# Fitting a helical minibinder to a bacterial repressor

The surface this binder covers, on a bacterial transcriptional repressor, is rich in charge. Several arginines and a pair of threonines sit on neighboring helices and loops, along with an aspartate, a glutamate and a tyrosine.

Target sequence: MHLGADELVETLRRAGLRATAARRAVCEVVATHHEEHLTPASIVAHLSGRVDQSTVYRTLEALEGAGVLVHTHLGHGPAVYHLTDEPVHQHLVCRRCGRTIEIGSPRLAELLAAITDQTGFVADPAHFALSGLCAGCAAADR

Starting minibinder, 64 residues: MNKKYMSEEFKEYYDELMDQLEDVADDLYELEEENPDNPEFAEAIKEVMELKMKIFKIYMELKR

Backbone model:
Amino acid sequence: MHLGADELVETLRRAGLRATAARRAVCEVVATHHEEHLTPASIVAHLSGRVDQSTVYRTLEALEGAGVLVHTHLGHGPAVYHLTDEPVHQHLVCRRCGRTIEIGSPRLAELLAAITDQTGFVADPAHFALSGLCAGCAAADR
Amino acid sequence: MNKKYMSEEFKEYYDELMDQLEDVADDLYELEEENPDNPEFAEAIKEVMELKMKIFKIYMELKR
């Protein structure tokens, strides 16, 4: 599950910002184009002049301050923004060495269905992480 | 007092100012929607947007 525009707008509200039409428009671009190399300039271009550059820049800054975006620089180029909610990565995380192991989506769905069948708990597959020991660490810990 | 401390305080004032201007612009858009035949709301919006951009450019120069 990915953060949608409404969730980004709510993030701005929790940061004390009014959910203006301009700020919502920026959130919509971020939510729908998050797989692209999003820059302030590319977001302005997606909005075709509906939102000024200062509002774009400040909205991105607010989302980053709230922890839902991060930026990196690709070489000497402009800042590129990415959503921090790596929700599509289902991980088994070794608590000793930090190694991660990805479960394929069909297998994860089977596991989550079994949990729901037994407990009624409906897990969120987008934010799943299971802590344990990888094979190497488990062998050493015997 | 060094430049870093002045920049952080300036940023707080800048952030508050820009947030208020965005709210004013949003309010003006609502008033324009309710009064579509009055061109003065569109002109006021344009002036607010120009002011926001001017202040934004000043901040970006000082932040460097």
């Amino acid at each position: 599950m990915h953060l949608g525009a409404d969730e980004l707008v709510e993030t701005l509200r929790r940061a004390g910002l009014r959910a203006t039409a301009a700020r919502r428009a920026v959130c919509e671009v971020v939510a729908t184009h998050h797989e692209e190399h999003l820059t302030p300039a590319s977001i302005v271009a997606h909005l075709s002049g509906r939102v000024d550059q200062s509002t774009v820049y400040r909205t991105l800054e607010a989302l980053e301050g709230a922890g839902v975006l991060v930026h990196t620089h690709l070489g000497h180029g402009p800042a590129v923004y990415h959503l921090t909610d790596e929700p599509v990565h289902q991980h088994l995380v070794c608590r000793r060495c930090g190694r991660t192991i990805e479960i394929g989506s069909p297998r994860l769905a089977e596991l989550l269905a079994a949990i729901t069948d037994q407990t009624g708990f409906v897990a969120d597959p987008a934010h799943f992480a299971l802590s344990g020991l990888c094979a190497g660490c488990a062998a050493a810990d015997r | 007092m060094n430049k870093k401390y002045m920049s952080e305080e300036f940023k707080e004032y800048y952030d508050e100012l820009m947030d208020q201007l965005e709210d004013v612009a949003d309010d003006l858009y609502e008033l324009e929607e309710e009064n579509p035949d009055n061109p003065e709301f569109a002109e006021a919006i344009k002036e607010v947007m120009e002011l926001k951009m001017k202040i934004f450019k000043i901040y970006m120069e000082l932040k460097r």

The binder meets this surface with two helices. Helix 1 lays an acidic row, D15, D19, E22, D23, D26 and D27, across the target's R18, R23 and R58. Helix 2 brings M49, K52, M53, F56 and M60 against the target stretch from D52 to Y57. Every structure and outcome here comes from computation, and none from measurement.

## The middle of the interface

What does E22G/M49Y, with one edit on each helix, do to the starting design? The variant scores far below it. Binder E22 hydrogen-bonds to the target's T20 and T55, while binder M49 rests against target D52. Glycine removes those hydrogen bonds and tends to loosen a helix, and tyrosine adds bulk. The variant has no reliable modelled position on the target, and either edit could be responsible.

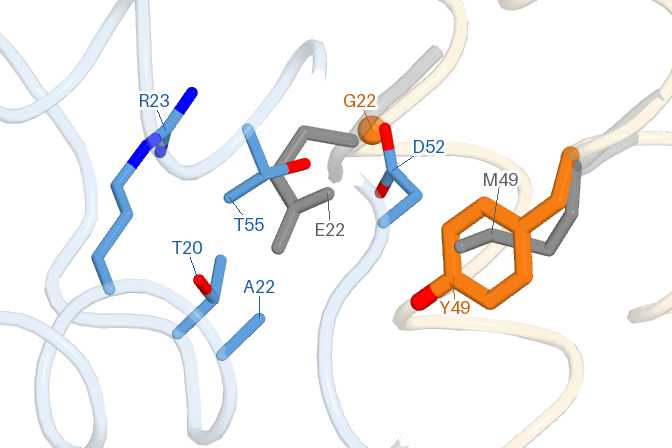
E22G/M49Y laid onto the earlier design's pose, with old side chains gray, new ones orange, and target residues T20, A22, R23, D52 and T55 blue. The close-ups each come from a single predicted structure, whose polar contacts are dashed; the text follows the consensus of the predictions, so the two can differ.

How does D27Q/K52V fare? Predicted affinity is much lower. In the starting design, binder D27 forms a salt bridge with target R18, and binder K52 pairs with target D52 while hydrogen-bonding to target T55. Both replacements are neutral, so neither can keep a salt bridge, and no dependable complex emerges.

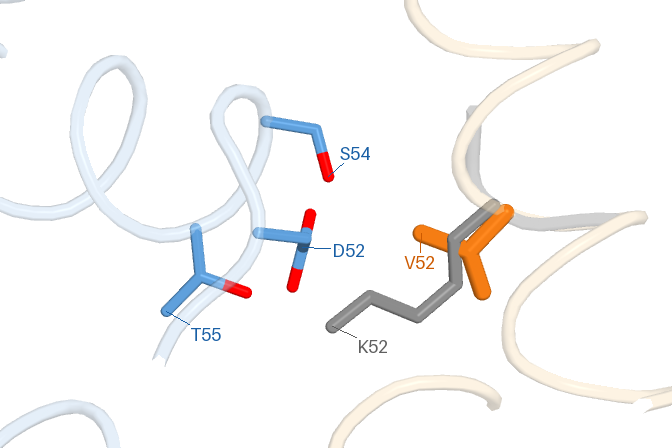
K52V laid onto the earlier design's pose, beside target D52, S54 and T55.

What about K52I by itself? This too is expected to be a far weaker binder, and its placement is uncertain. Isoleucine is short, branched and nonpolar, with nothing to offer the carboxylate of target D52 or the hydroxyl of target T55. Since the edit comes alone, it suggests that the lysine's charged tip is an anchor for helix 2.

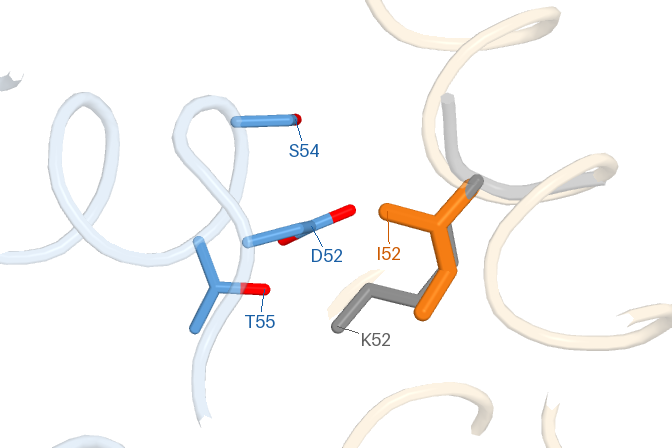
K52I with target D52, S54 and T55.

How does helix 1 take D19L/E22M? Predicted affinity decreases sharply. Binder D19 forms salt bridges with target R23 and R58, and binder E22 sits one turn away, against target T20 and R23. The variant finds no convincing fit, plausibly because hydrophobic side chains leave these polar groups without partners. The share of each edit is unknown.

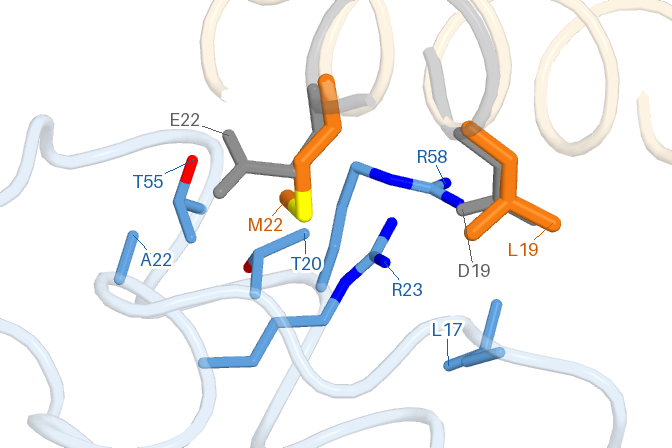
D19L/E22M laid onto the earlier design's pose, near target L17, T20, R23, T55 and R58.

What happens with M49R on helix 2? It scores above the starting design and becomes the best design so far. Where the methionine leans on target D52, the arginine donates a hydrogen bond to the backbone of target G49. A long, polar side chain seems well suited to this target loop, where a backbone carbonyl is within reach. M49R is carried forward.

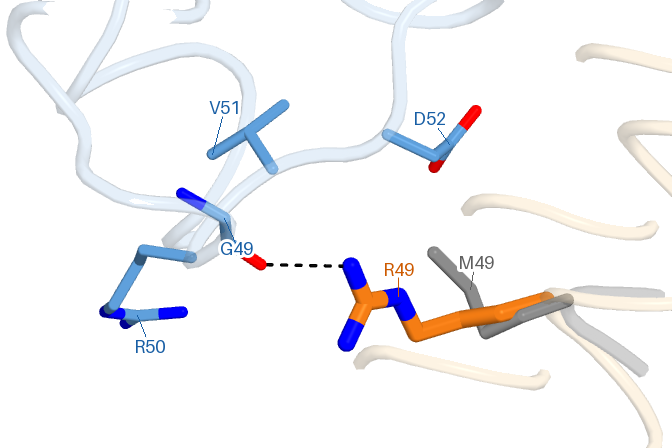
M49R beside target G49, R50, V51 and D52.

## Around the target's Q53 to R58 helix

With R49 in the binder, what does D19L/M53K do? It scores far below the best design so far, with no trustworthy docked structure. Leucine cannot keep the salt bridges from binder D19 to target R23 and R58. Lysine puts a charge where binder M53 lies against target D52, Q53 and S54. D19L has now appeared in two heavy losses, though each time with another edit.

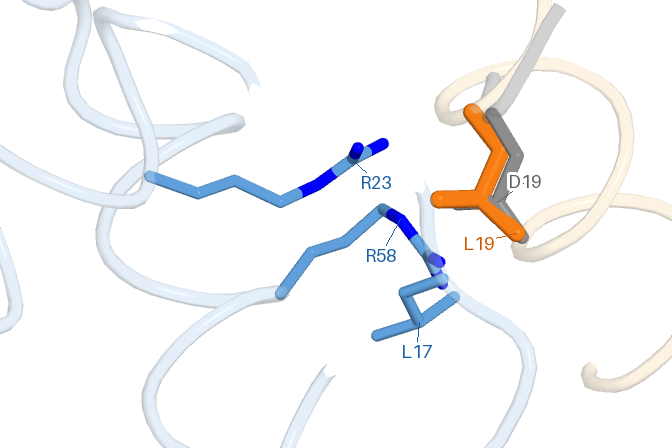
D19L with target L17, R23 and R58.

Where does M18Y/M60L land? The pair is computed to be strongly unfavorable. Binder M18 lies against target R58, whereas binder M60 only grazes target Y57 at this stage. A rigid ring at binder position 18 may fit less easily than a flexible chain, but with two edits and no settled pose, that remains a guess.

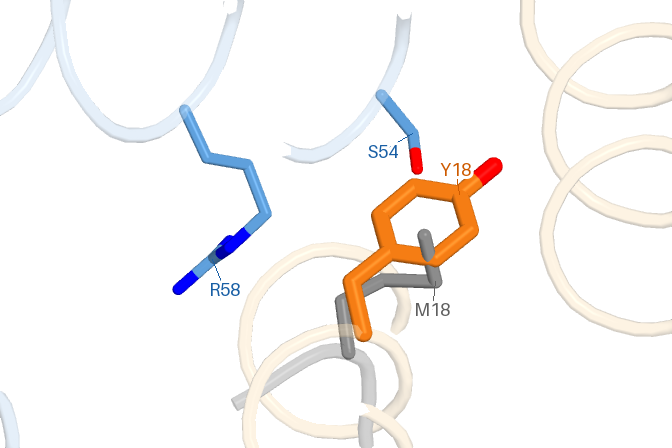
M18Y next to target S54 and R58.

And K11Y/F56Q? Predicted affinity is far lower, and the binder cannot be placed with confidence. Binder K11 makes only glancing contact with target E61, but the ring of binder F56 nestles against target Q53, S54 and Y57. Trading that broad, flat surface for a polar glutamine is the likelier cause, although the edits are not tested separately.

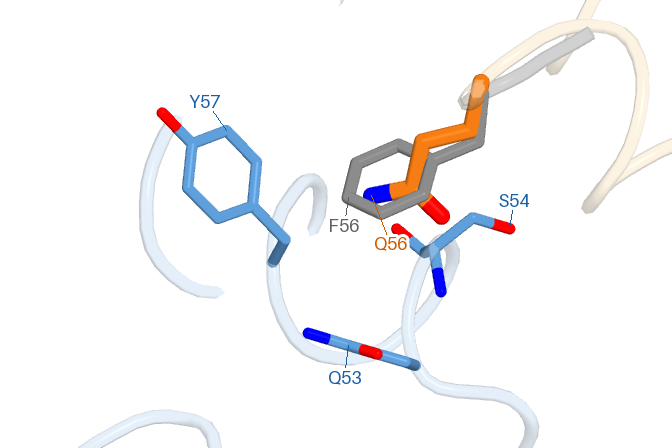
F56Q laid onto the earlier design's pose, against target Q53, S54 and Y57.

## Along helix 1

What does the charge reversal E22K do? The variant is expected to be a much weaker binder, and it has no reliable pose. Binder E22 can accept hydrogen bonds from target T20 and T55 while lying against target R23. Lysine's charged amine cannot accept them, and it would probably be repelled by the arginine. The nearby negative charge of target D52 apparently does not compensate.

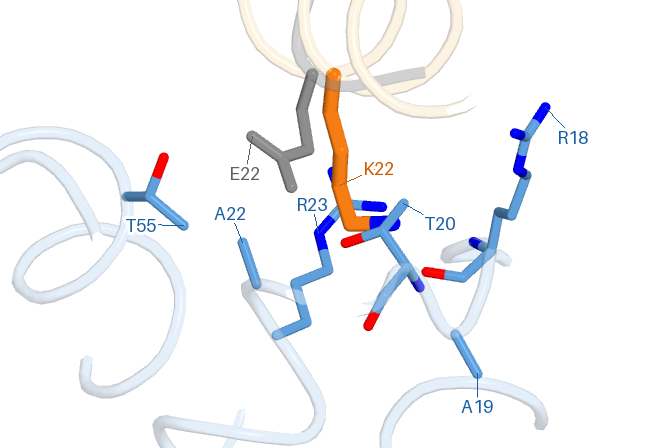
E22K laid onto the earlier design's pose, among target residues including R18, T20, R23 and T55.

Does Y29D make a difference? Predicted affinity is about the same, and the edit is not kept. Binder Y29 just brushes target R50, and the aspartate makes no lasting contact. The hydrogen bond from binder R49 to target G49 also disappears without evident cost, so that bond may not fully explain the gain from M49R.

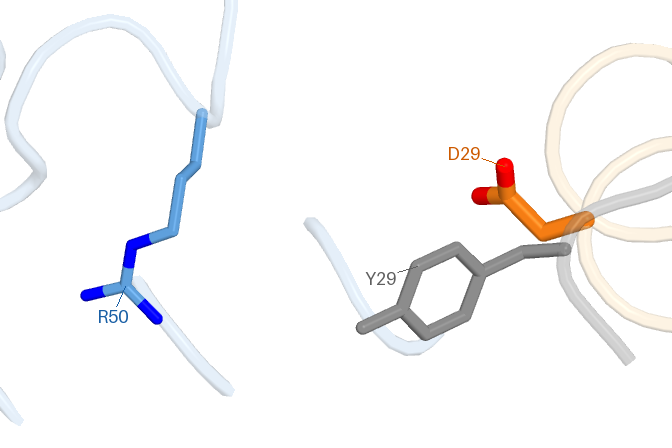
Y29D near target R50.

How does another charge reversal, D15R, turn out? Predicted affinity increases, and D15R joins M49R in the best design so far. Binder D15 pairs with target R58 but also sits near the like charge of target E61. Arginine swaps these relationships, forming a salt bridge with E61 and lying against both residues, despite sharing a charge with R58.

The rest of the helix adjusts too. Among other shifts, binder D19 gains contact with target L17 and binder D23 gains a salt bridge to target R18, while binder E22 loses its hydrogen bond to target T55. The benefit may come partly from this reseating.

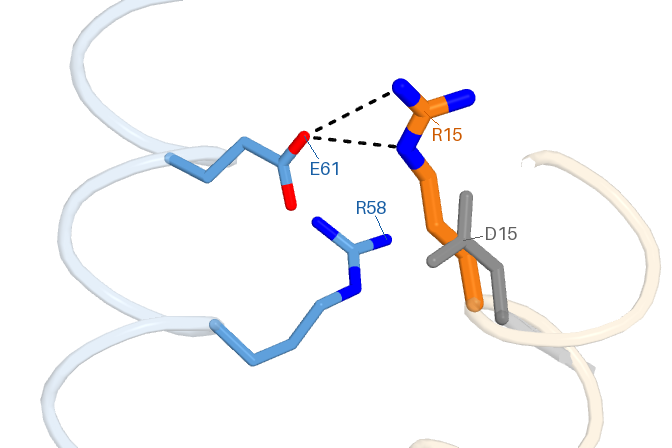
D15R with target R58 and E61.

## The flanks of the interface and the binder's loop

What comes of M18L/K63R? It scores above the best design so far, and both edits are carried forward. Binder M18 by now only skims target S54, whereas leucine settles against target R58. Binder K63 has no regular partner, but arginine lies along target Y57, hydrogen-bonds to it and forms a salt bridge with target E61. Binder E22 also regains its bond to target T55, and binder Y59 meets target Y57. Either edit could account for the gain.

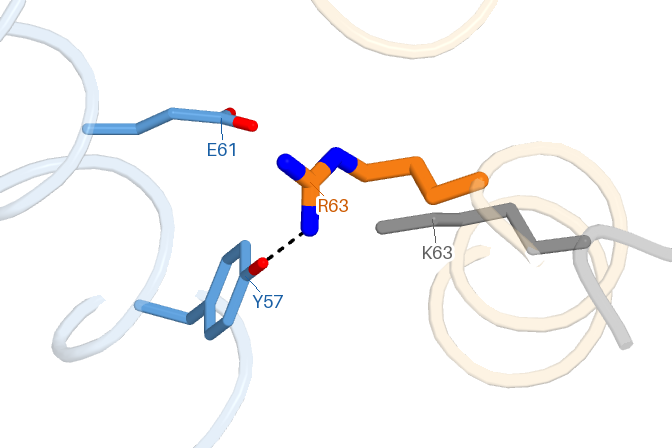
K63R beside target Y57 and E61.

What is the effect of D26L? It is computed to be highly unfavorable, leaving no well-defined complex. Binder D26 forms a salt bridge with target R18, touches target T20 and hydrogen-bonds to the backbone of target A21. Leucine has a similar branched shape but no polar atoms in its side chain, so the carboxylate is probably what this spot needs.

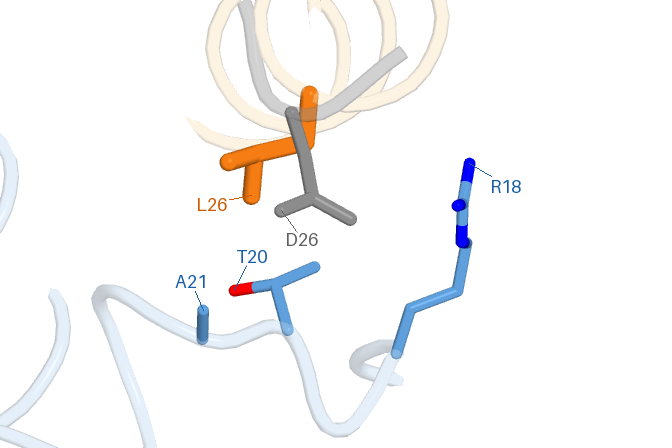
D26L with target R18, T20 and A21.

What about D37G, in the binder's loop? It scores about level with the best design so far and is left behind. Neither residue has a steady contact with the target. Elsewhere, binder R15 loses its salt bridge to target E61 and binder Y59 parts from target Y57, which suggests that these peripheral contacts come and go cheaply.

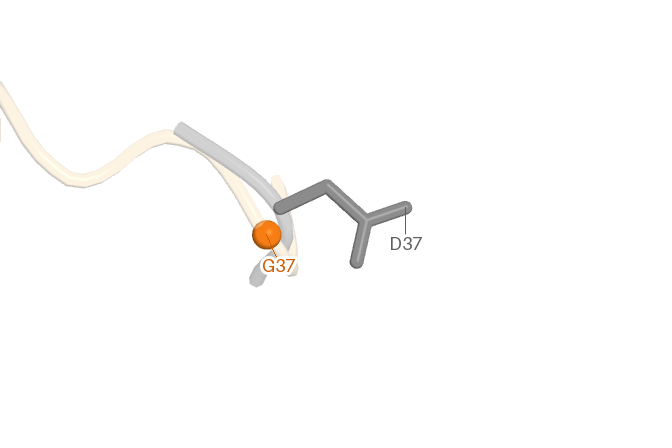
D37G, with no target residue close enough to be drawn.

## The central turns of both helices

How does D23Y/K52M compare? Predicted affinity decreases steeply. The tyrosine still lies against target R18 and hydrogen-bonds to its backbone and to target R23, but the salt bridges of binder D23 to those arginines are gone. Methionine hardly reaches target S54 and T55, giving up the polar contacts of binder K52. A new salt bridge from binder R49 to target D52 does not rescue the variant. Given the K52I result, losing the lysine might be enough to explain the drop.

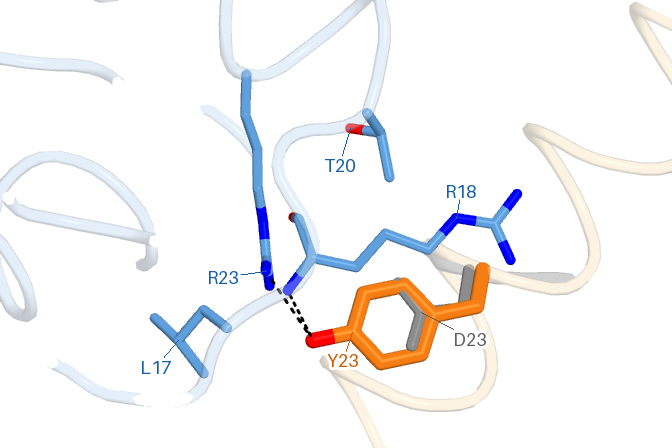
D23Y among target L17, R18, T20 and R23.

Does adding an acid to helix 1 with Q20E matter? Predicted affinity is essentially unchanged, so the glutamine stays. Neither side chain engages the target consistently. Extra negative charge seems to bring little when it has no partner across the interface.

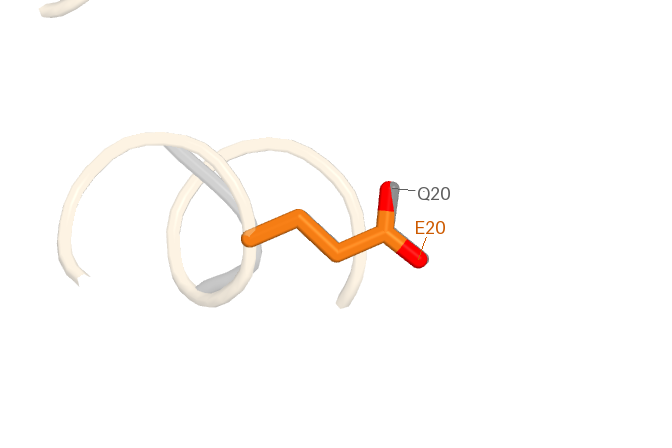
Q20E, with no target residue near enough to be shown.

## Around target Y57 and E61

What happens with R63L? The variant scores about the same, and the arginine is retained. Leucine gives up the hydrogen bond to target Y57 and the salt bridge to target E61, making only faint contact with either. Those interactions therefore look dispensable. This hints that M18L contributes to the earlier gain, although arginine and leucine might both simply suit position 63 better than lysine.

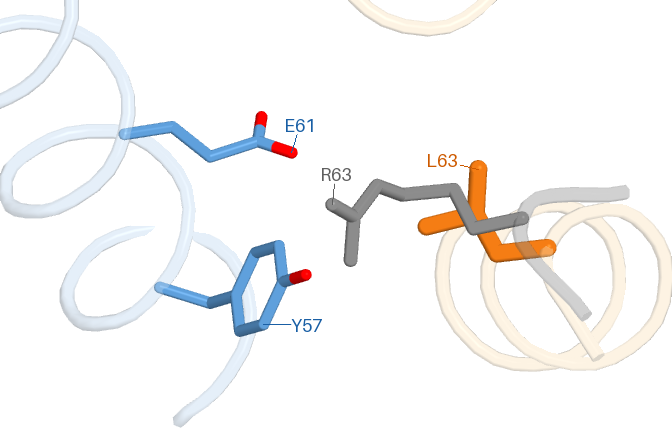
R63L beside target Y57 and E61.

And what of R15K/M60H? It is expected to be a weaker binder. Lysine at binder position 15 stays against the positive target R58 but lacks the offsetting salt bridge to target E61. Histidine loses the contact that binder M60 makes with target Y57. Both are plausible costs, and this variant cannot separate them.

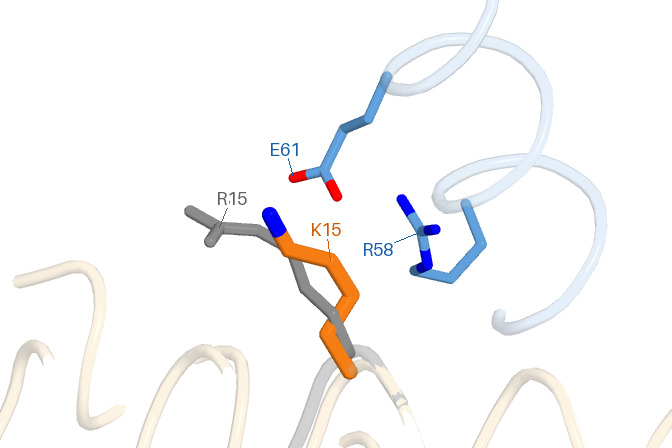
R15K with target R58 and E61.

## Between target T20 and T55

How does E22H fare? It scores far below the best design so far. Its direct contacts do not explain why: histidine keeps the hydrogen bonds to target T20 and T55, still touches target R23, and removes a like charge near target D52. However, binder D19, D23 and D26 each lose a hydrogen bond involving backbone atoms. Glutamate's charge and shape may help seat the whole helix, which would fit the losses in variants carrying glycine, methionine and lysine here.

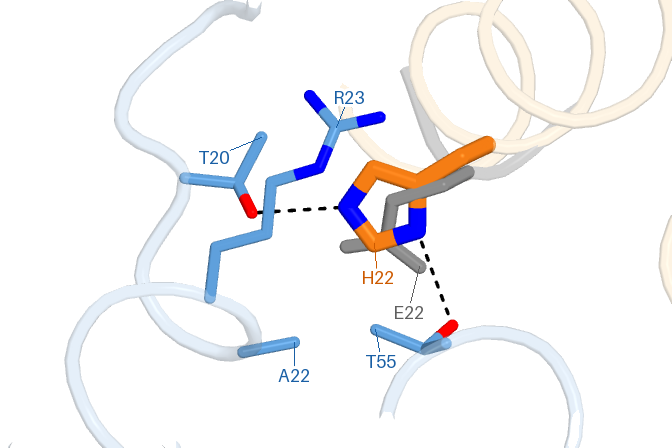
E22H with target T20, A22, R23 and T55.

## The whole interface

The best design overall carries D15R/M18L/M49R/K63R. It scores far above the start, and its interface is predicted with confidence.

Final sequence: MNKKYMSEEFKEYYRELLDQLEDVADDLYELEEENPDNPEFAEAIKEVRELKMKIFKIYMELRR

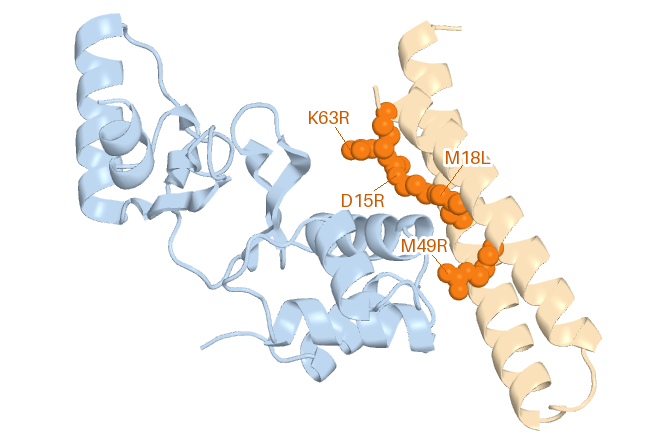
The whole final complex, with the target pale blue, the binder pale orange, and side chains that differ from the start as orange spheres.

The predictions favor a binder with well-placed acids on helix 1, facing target R18, T20 and R23. Single edits make the clearest case for binder E22 and D26, while the evidence for binder D19, D23 and D27 comes from contacts and paired edits. On helix 2, they favor lysine at position 52, reaching target D52 and T55. Binder M53, F56 and M60 supply packing alongside it, though none is tested alone.

The predicted gains lie around this center: arginine at binder position 49 by the target's G49 loop, arginine at 15 near target E61, and leucine at 18 together with arginine at 63. Binder positions 20, 29, 37 and 63 tolerate the alternatives tried. What the predictions argue against is neutralizing or reversing the central charges, above all at binder E22, D26 and K52, even when a replacement appears to keep the same hydrogen bonds.